The target is a DUF3846 domain-containing protein from Actinomycetes. The binding site spreads across several of its strands and the neighboring loops and helices, mixing acidic side chains with hydrophobic patches.

Target sequence: MKVIKLSTDGTVEQLTIDDEHKLTGLQQLVGGDVQSIALTEKVDLVMHEEAKFIRGHKANPVAGRLLRHFDIPLLPGDYIAGDTVLVGVDGPDWISVPDSTAGTIEFLGFQITQKDDA

The starting design is a helical minibinder of 74 residues: MKPREISLREAVEIYLAYKEFRRRNPDADISIYQFMRKNGFSDEDIRSYRAIRNASASGEFREEIRRVLAERAA

This is the structural model for those sequences.
Amino acid sequence: MKVIKLSTDGTVEQLTIDDEHKLTGLQQLVGGDVQSIALTEKVDLVMHEEAKFIRGHKANPVAGRLLRHFDIPLLPGDYIAGDTVLVGVDGPDWISVPDSTAGTIEFLGFQITQKDDA
Amino acid sequence: MKPREISLREAVEIYLAYKEFRRRNPDADISIYQFMRKNGFSDEDIRSYRAIRNASASGEFREEIRRVLAERAA
């Protein structure tokens, strides 16, 4: 399953996780139990469920920029915290992130590095 | 016909049930959406849940969790 990791340092990486262990792969990328919000009908932003309560957490400005692009409302002063992962959604299933998502990220001015393994 | 909309309270209850399932079954590799499907929720219910999580990104979801947990402790 192809996903895009958005790191708090501004790094954007396309990588692959094991289709047989999708939840485990996402948990490893975000550093714990996951929650998500829908960016579109077909794309989730996956993040740590308690990200703002982790000691030493950092804001994720790339994720925040994407939320603004897709008009996802946050309260004033609120933010996305920690490393996050973009993934596709088809009904109950996580699937590879659509190629259009990578196009949107590049349109916003971010460069995507490729990583063969997650 | 318009699909039934999941309320914020219902979404929190689904989320808490999923967390309990994960606690009891730590080796189960299933998403909250797959959990919902196994528990009789339709694809439309899953879309409604995703919409509530999106609309509640600003913190309302967490506040509702606190309310539900406080009610359960009473």

Every statement about binding here is inferred from predicted structures, and nothing is measured. Each trial makes one replacement in the binder and is compared with the parent sequence, the best design so far. Only improvements are carried forward.

Q: What does R to I at position 37 do? This helix 2 arginine rests against target P92.

A: Predicted binding is unchanged. Isoleucine also meets P92, suggesting that a hydrocarbon surface is enough here.

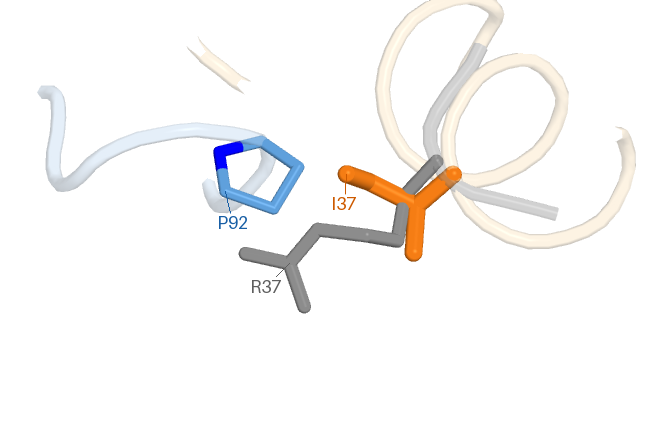
R to I at position 37 beside target P92, with the old side chain in gray, the new one in orange and target residues in blue. Each close-up shows one of several predicted models, with close polar atoms joined by dashes; the description keeps to bonds found in a majority of the models.

Q: What about R to A at position 50? From helix 3, the arginine touches target A38 and V89, hydrogen bonds to the backbone of T40, E41 and V43, and forms a salt bridge with D44.

A: Predicted affinity decreases sharply, and the binder has no reliable modelled placement. Alanine lacks the reach, charge and hydrogen bond donors that probably anchor it.

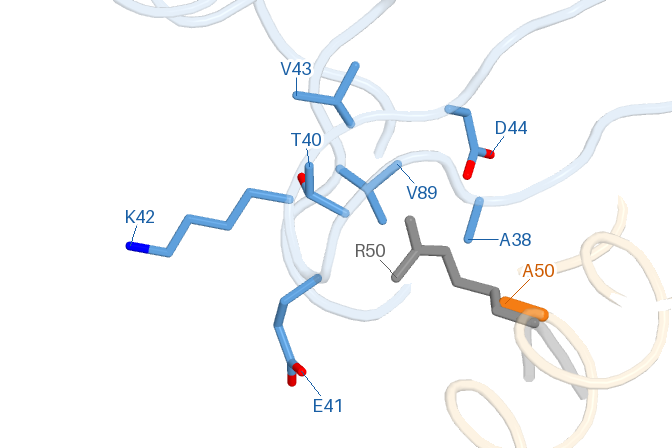
R to A at position 50, overlaid on the earlier pose, near target A38, T40, E41, V43 and D44.

Q: How does A to P at position 57 fare? This loop alanine lies against target I37.

A: The modelled interaction is about as strong as before. Proline keeps I37 and adds target L74, so the loop seems to accommodate the ring without profiting from it.

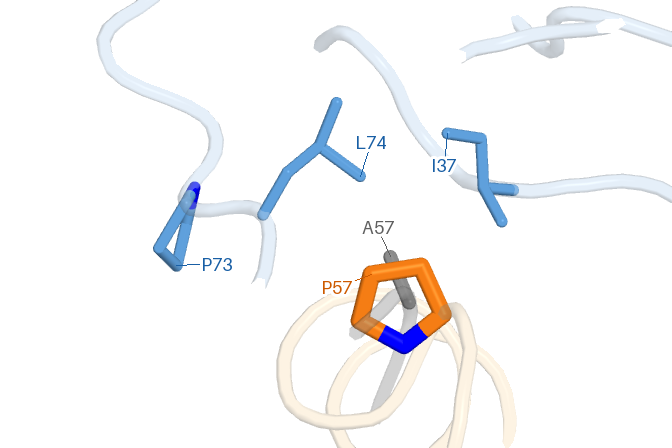
A to P at position 57, with target I37, P73 and L74.

Q: What follows from S to Y at position 31? The loop serine hydrogen bonds to the backbone of target P92 and touches W94.

A: The replacement is predicted to improve binding and enters the parent sequence. Tyrosine gives up the P92 bond but contacts target V34 and W94 and hydrogen bonds to the backbone and side chain of S36. Its longer reach may account for the gain.

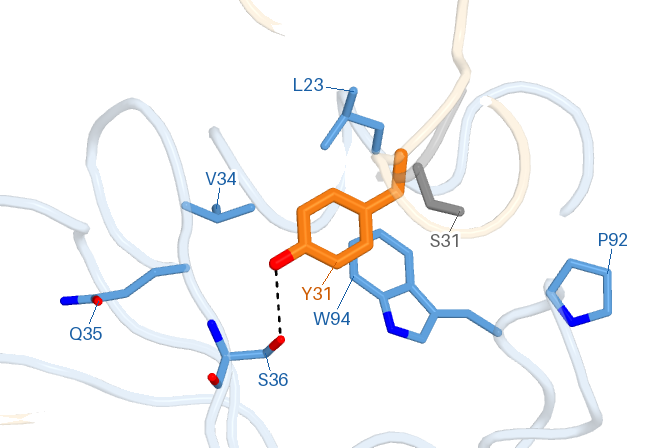
S to Y at position 31, with target V34, S36, P92 and W94.

Q: And R to F at position 22? This helix 1 arginine only grazes target L23 and Q27.

A: The variant is a far poorer predicted binder. It docks differently, with phenylalanine against target E41. The arginine's light contacts do little to explain so large an effect.

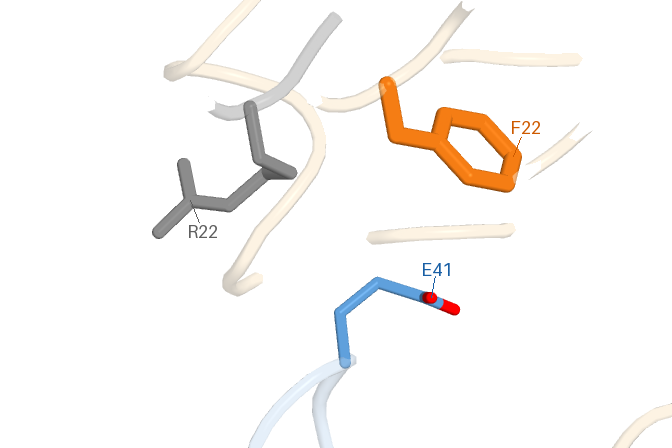
R to F at position 22 near target E41, with the old binder overlaid on the new pose.

Q: What happens with Y to N at position 31? The tyrosine touches target V34 and W94 and hydrogen bonds to S36.

A: Predicted affinity increases, and N31 is carried forward. Asparagine restores the bond to target P92's backbone and stays against W94, so a large ring is apparently unnecessary. Serine makes these same contacts, which leaves asparagine's advantage unexplained.

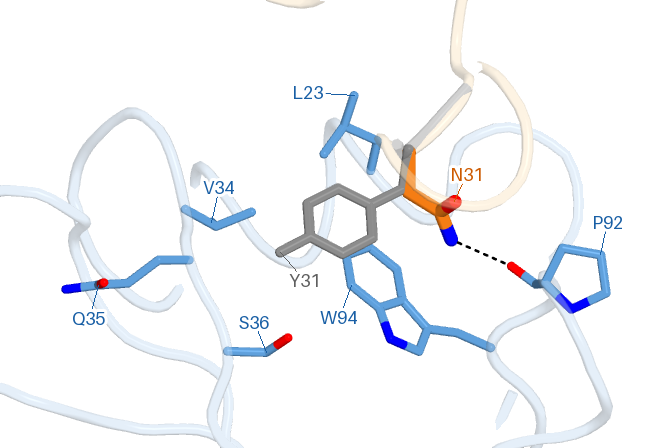
Y to N at position 31, with target V34, S36, P92 and W94.

Q: What does S to P at position 56 bring? This helix 3 serine has no lasting contact with the target.

A: Predicted binding is reduced. Proline reaches target P73, but binder K19 loses a salt bridge to target D33, and binder Y33 trades target S36 and W94 for D44. Lacking a backbone NH, proline may distort the end of the helix.

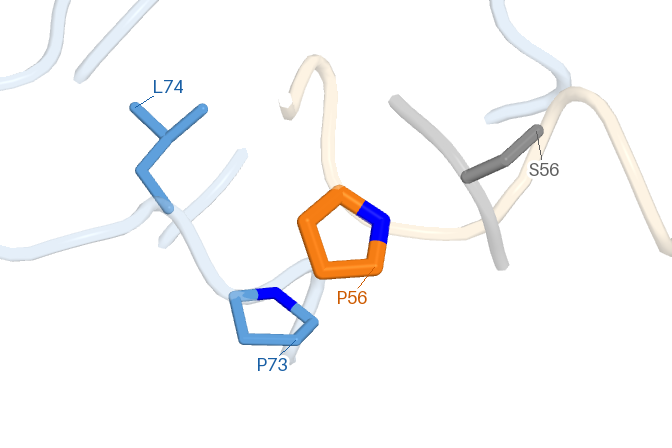
S to P at position 56 near target P73 and L74, with the old binder overlaid on the new pose.

Q: How about A to H at position 55, another helix 3 residue without a regular target partner?

A: The modelled interaction gets weaker. Histidine finds no partner either, and the salt bridge from binder R62 to target E50 disappears. The larger side chain may disturb the binder's own packing.

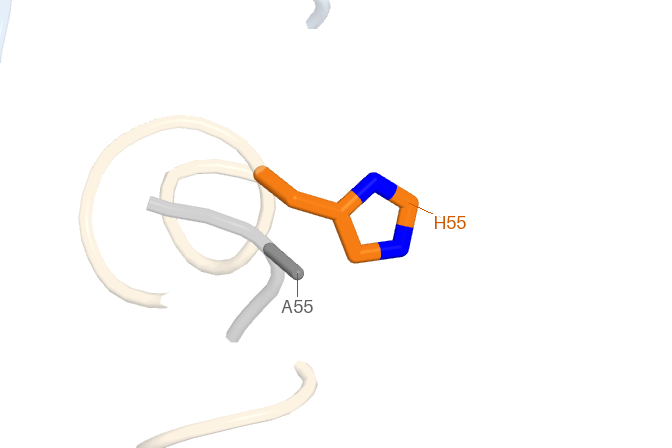
A to H at position 55, with no target residue close enough to draw.

Q: What comes of D to Q at position 43? The aspartate, in helix 3, makes no consistent target contact.

A: This is a better predicted binder, and it becomes the parent sequence. Glutamine settles against target G91, while binder I46 regains target P92 and binder Y33 swaps target W94 for D44. A longer, neutral side chain plausibly suits this acidic surface better than a negative one.

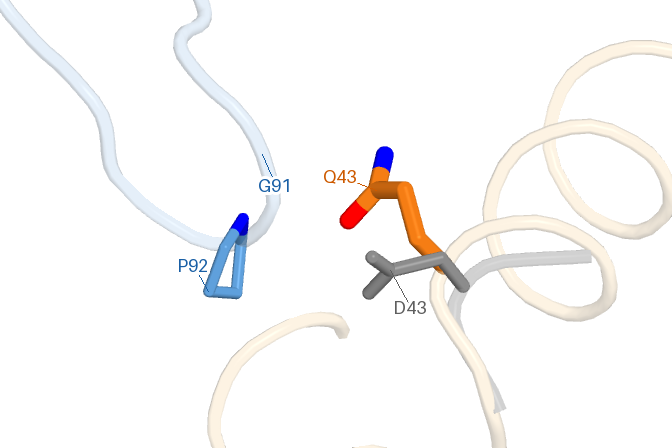
D to Q at position 43, with target G91 and P92.

Q: What about E to K at position 60? This helix 4 glutamate just brushes target L75.

A: The charge reversal is predicted to impair binding. Lysine makes no lasting target contact, and losing so faint a touch hardly explains the result.

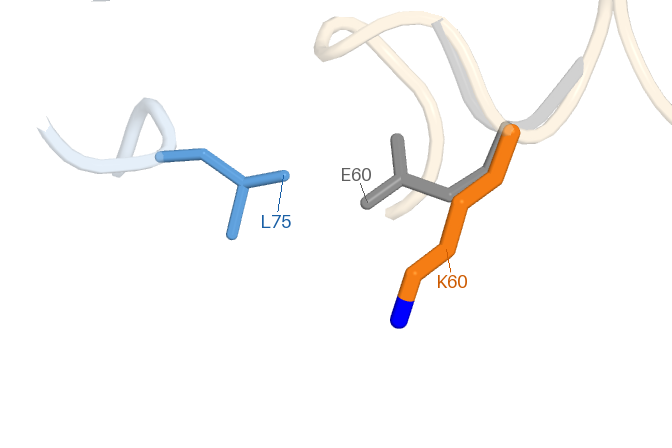
E to K at position 60, with target L75.

Q: How does L to A at position 69 turn out? The leucine sits in helix 4, clear of the target.

A: Predicted affinity falls steeply. Alanine is also out of contact, yet binder S58 loses its hydrogen bond to the backbone of target L75. The leucine probably supports the binder's fold, and through it the interface.

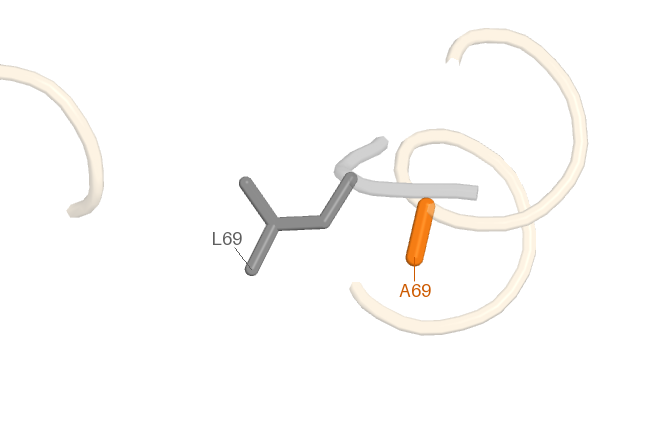
L to A at position 69, with no target residue near enough to show.

Q: What does N to Q at position 54 do? This helix 3 asparagine touches target A38 and hydrogen bonds to its backbone.

A: Predicted binding holds level. The longer amide bonds to the backbone of target A38 and L39 and touches I72. Binder K19, however, loses its salt bridges to target D33 and E49, which may offset the gains.

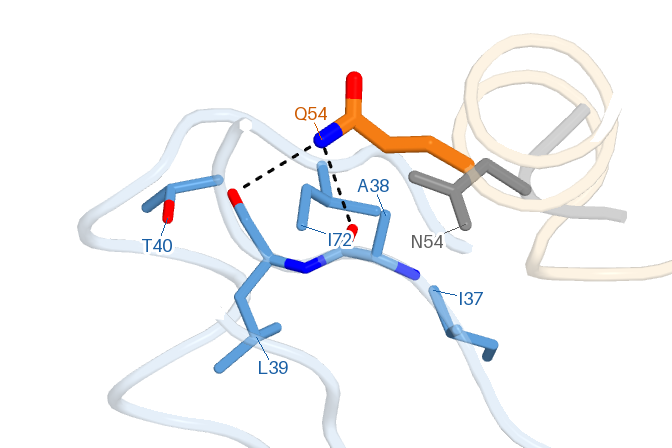
N to Q at position 54, with target A38, L39 and I72.

Q: What follows from R to D at position 50? The arginine now touches target A38, bonds to the backbone of T40 and E41, and pairs with D44.

A: The modelled interaction gets much weaker, and no dependable docking emerges. Like alanine, aspartate is short and cannot donate the side-chain hydrogen bonds. It would also bring negative charge toward target D44.

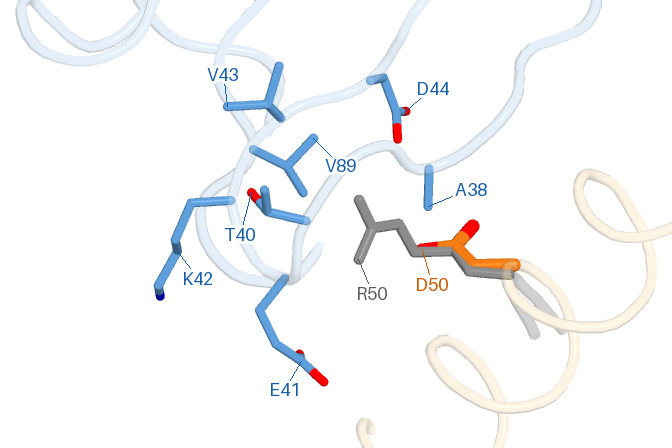
R to D at position 50, overlaid on the earlier pose, near target A38, T40, E41 and D44.

Q: And R to P at position 22, where the arginine rests against target L23?

A: Predicted binding is greatly reduced. Proline only skims L23, and other binder residues lose polar links to target D33, S36 and L75. Proline may disrupt helix 1, but the similar loss with phenylalanine suggests that arginine itself matters.

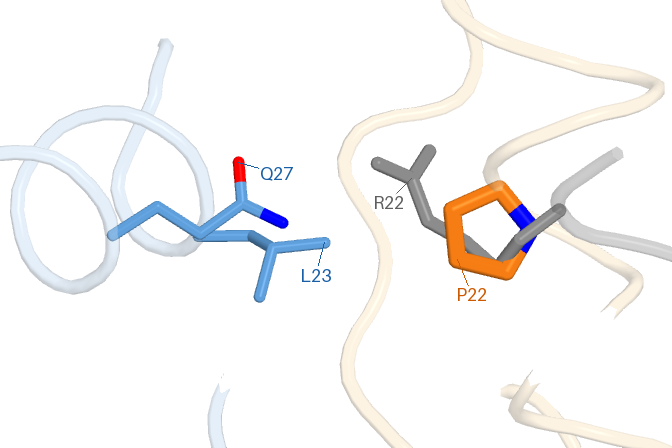
R to P at position 22, with target L23 and Q27.

Q: What happens with A to V at position 28? This loop alanine lightly touches target L23.

A: Predicted affinity stays about the same. Valine has no persistent target contact, so that touch seems dispensable.

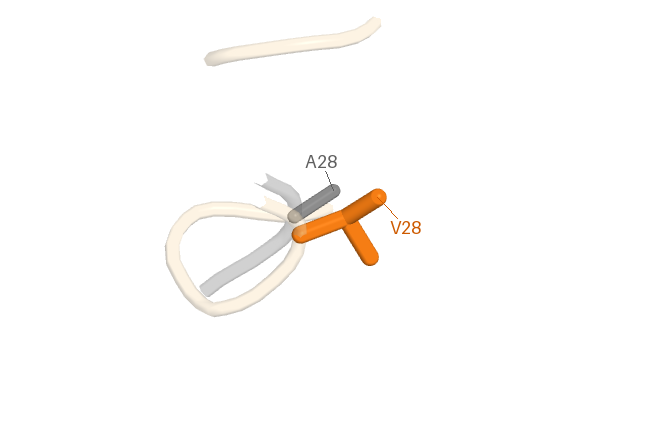
A to V at position 28, with no target residue within drawing range.

Q: How does Y to D at position 33 fare? This helix 2 tyrosine hydrogen bonds to target S36 and D44 and lies against D44 and P92.

A: The result is a much poorer predicted binder. Aspartate retains only P92, the binder shifts, and its R50 loses target A38 and T40. A short acid probably cannot span the gap the ring fills, and it may repel target D44.

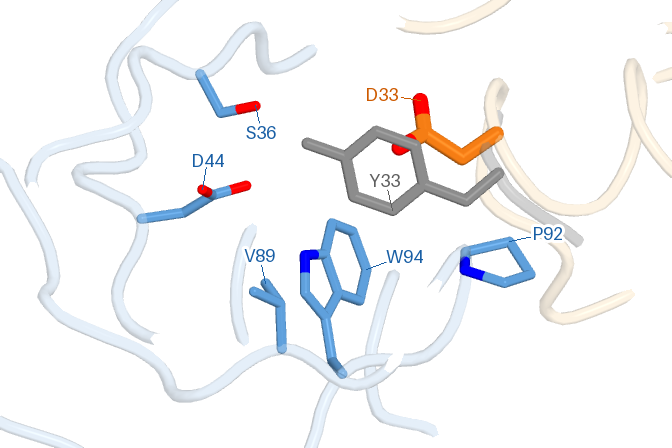
Y to D at position 33, with target S36, D44, V89, P92 and W94.

Q: What about I to T at position 46? From helix 3, the isoleucine leans on target P92.

A: Predicted affinity decreases greatly. The smaller, more polar threonine loses P92, while binder Y33 lets go of target D44 and binder R50 of target T40. Isoleucine's hydrophobic bulk may help hold both in place.

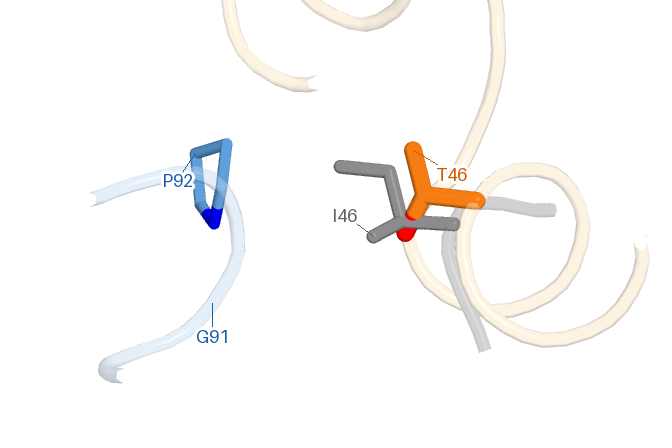
I to T at position 46, with target G91 and P92.

Q: What does R to F at position 62 bring? This helix 4 arginine forms a salt bridge with target E50 and lies against F53.

A: The replacement is predicted to impair binding severely. Phenylalanine holds neither partner, and binder S58 loses its bond to target L75. This patch seems to prefer a long cation, which can serve both an acid and an aromatic ring.

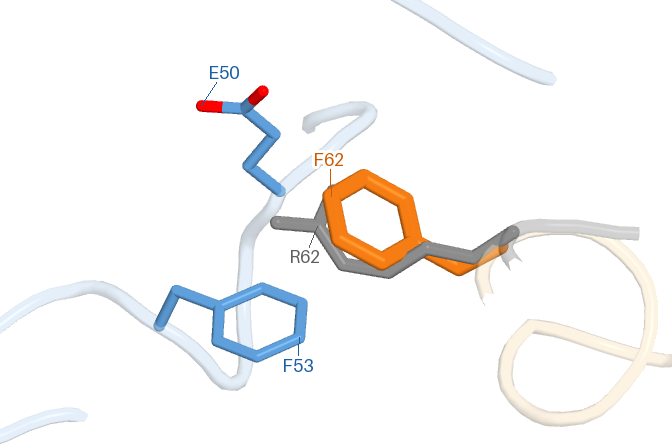
R to F at position 62, with target E50 and F53.

The best design overall combines S to N at position 31 with D to Q at position 43, and it is a far better predicted binder than the start.

Final sequence: MKPREISLREAVEIYLAYKEFRRRNPDADINIYQFMRKNGFSQEDIRSYRAIRNASASGEFREEIRRVLAERAA

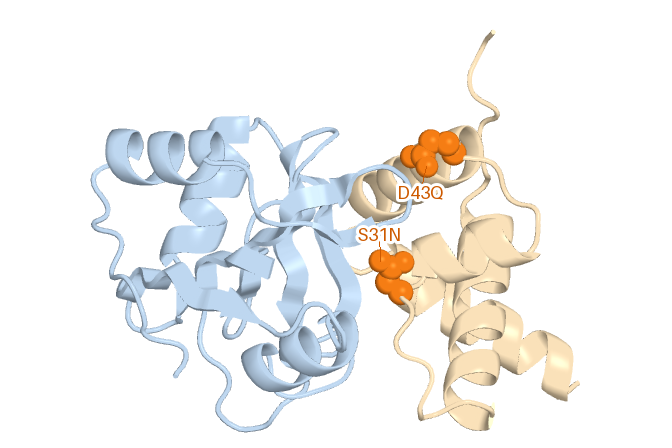
The final complex, with the target in pale blue, the binder in pale orange and the side chains that differ from the start as orange spheres.

For this target, the predictions favor arginine at binder position 50, reaching target D44 and the nearby backbone, and tyrosine at 33, bonding to target S36 and D44. They favor hydrophobic isoleucine at 46 against target P92 and arginine at 62 beside target E50 and F53. Around the target's G91 to W94 stretch, neutral amides do best among the residues tried: asparagine at binder position 31 and glutamine at 43.

Binder R22 and L69 are worth keeping despite little or no direct contact, as are A55 and E60, while positions 28, 37, 54 and 57 tolerate the replacements tried. The predictions argue against acids at binder positions 33, 43 and 50, proline at helical positions 22 and 56, and trading the arginines at 22 or 62 for phenylalanine.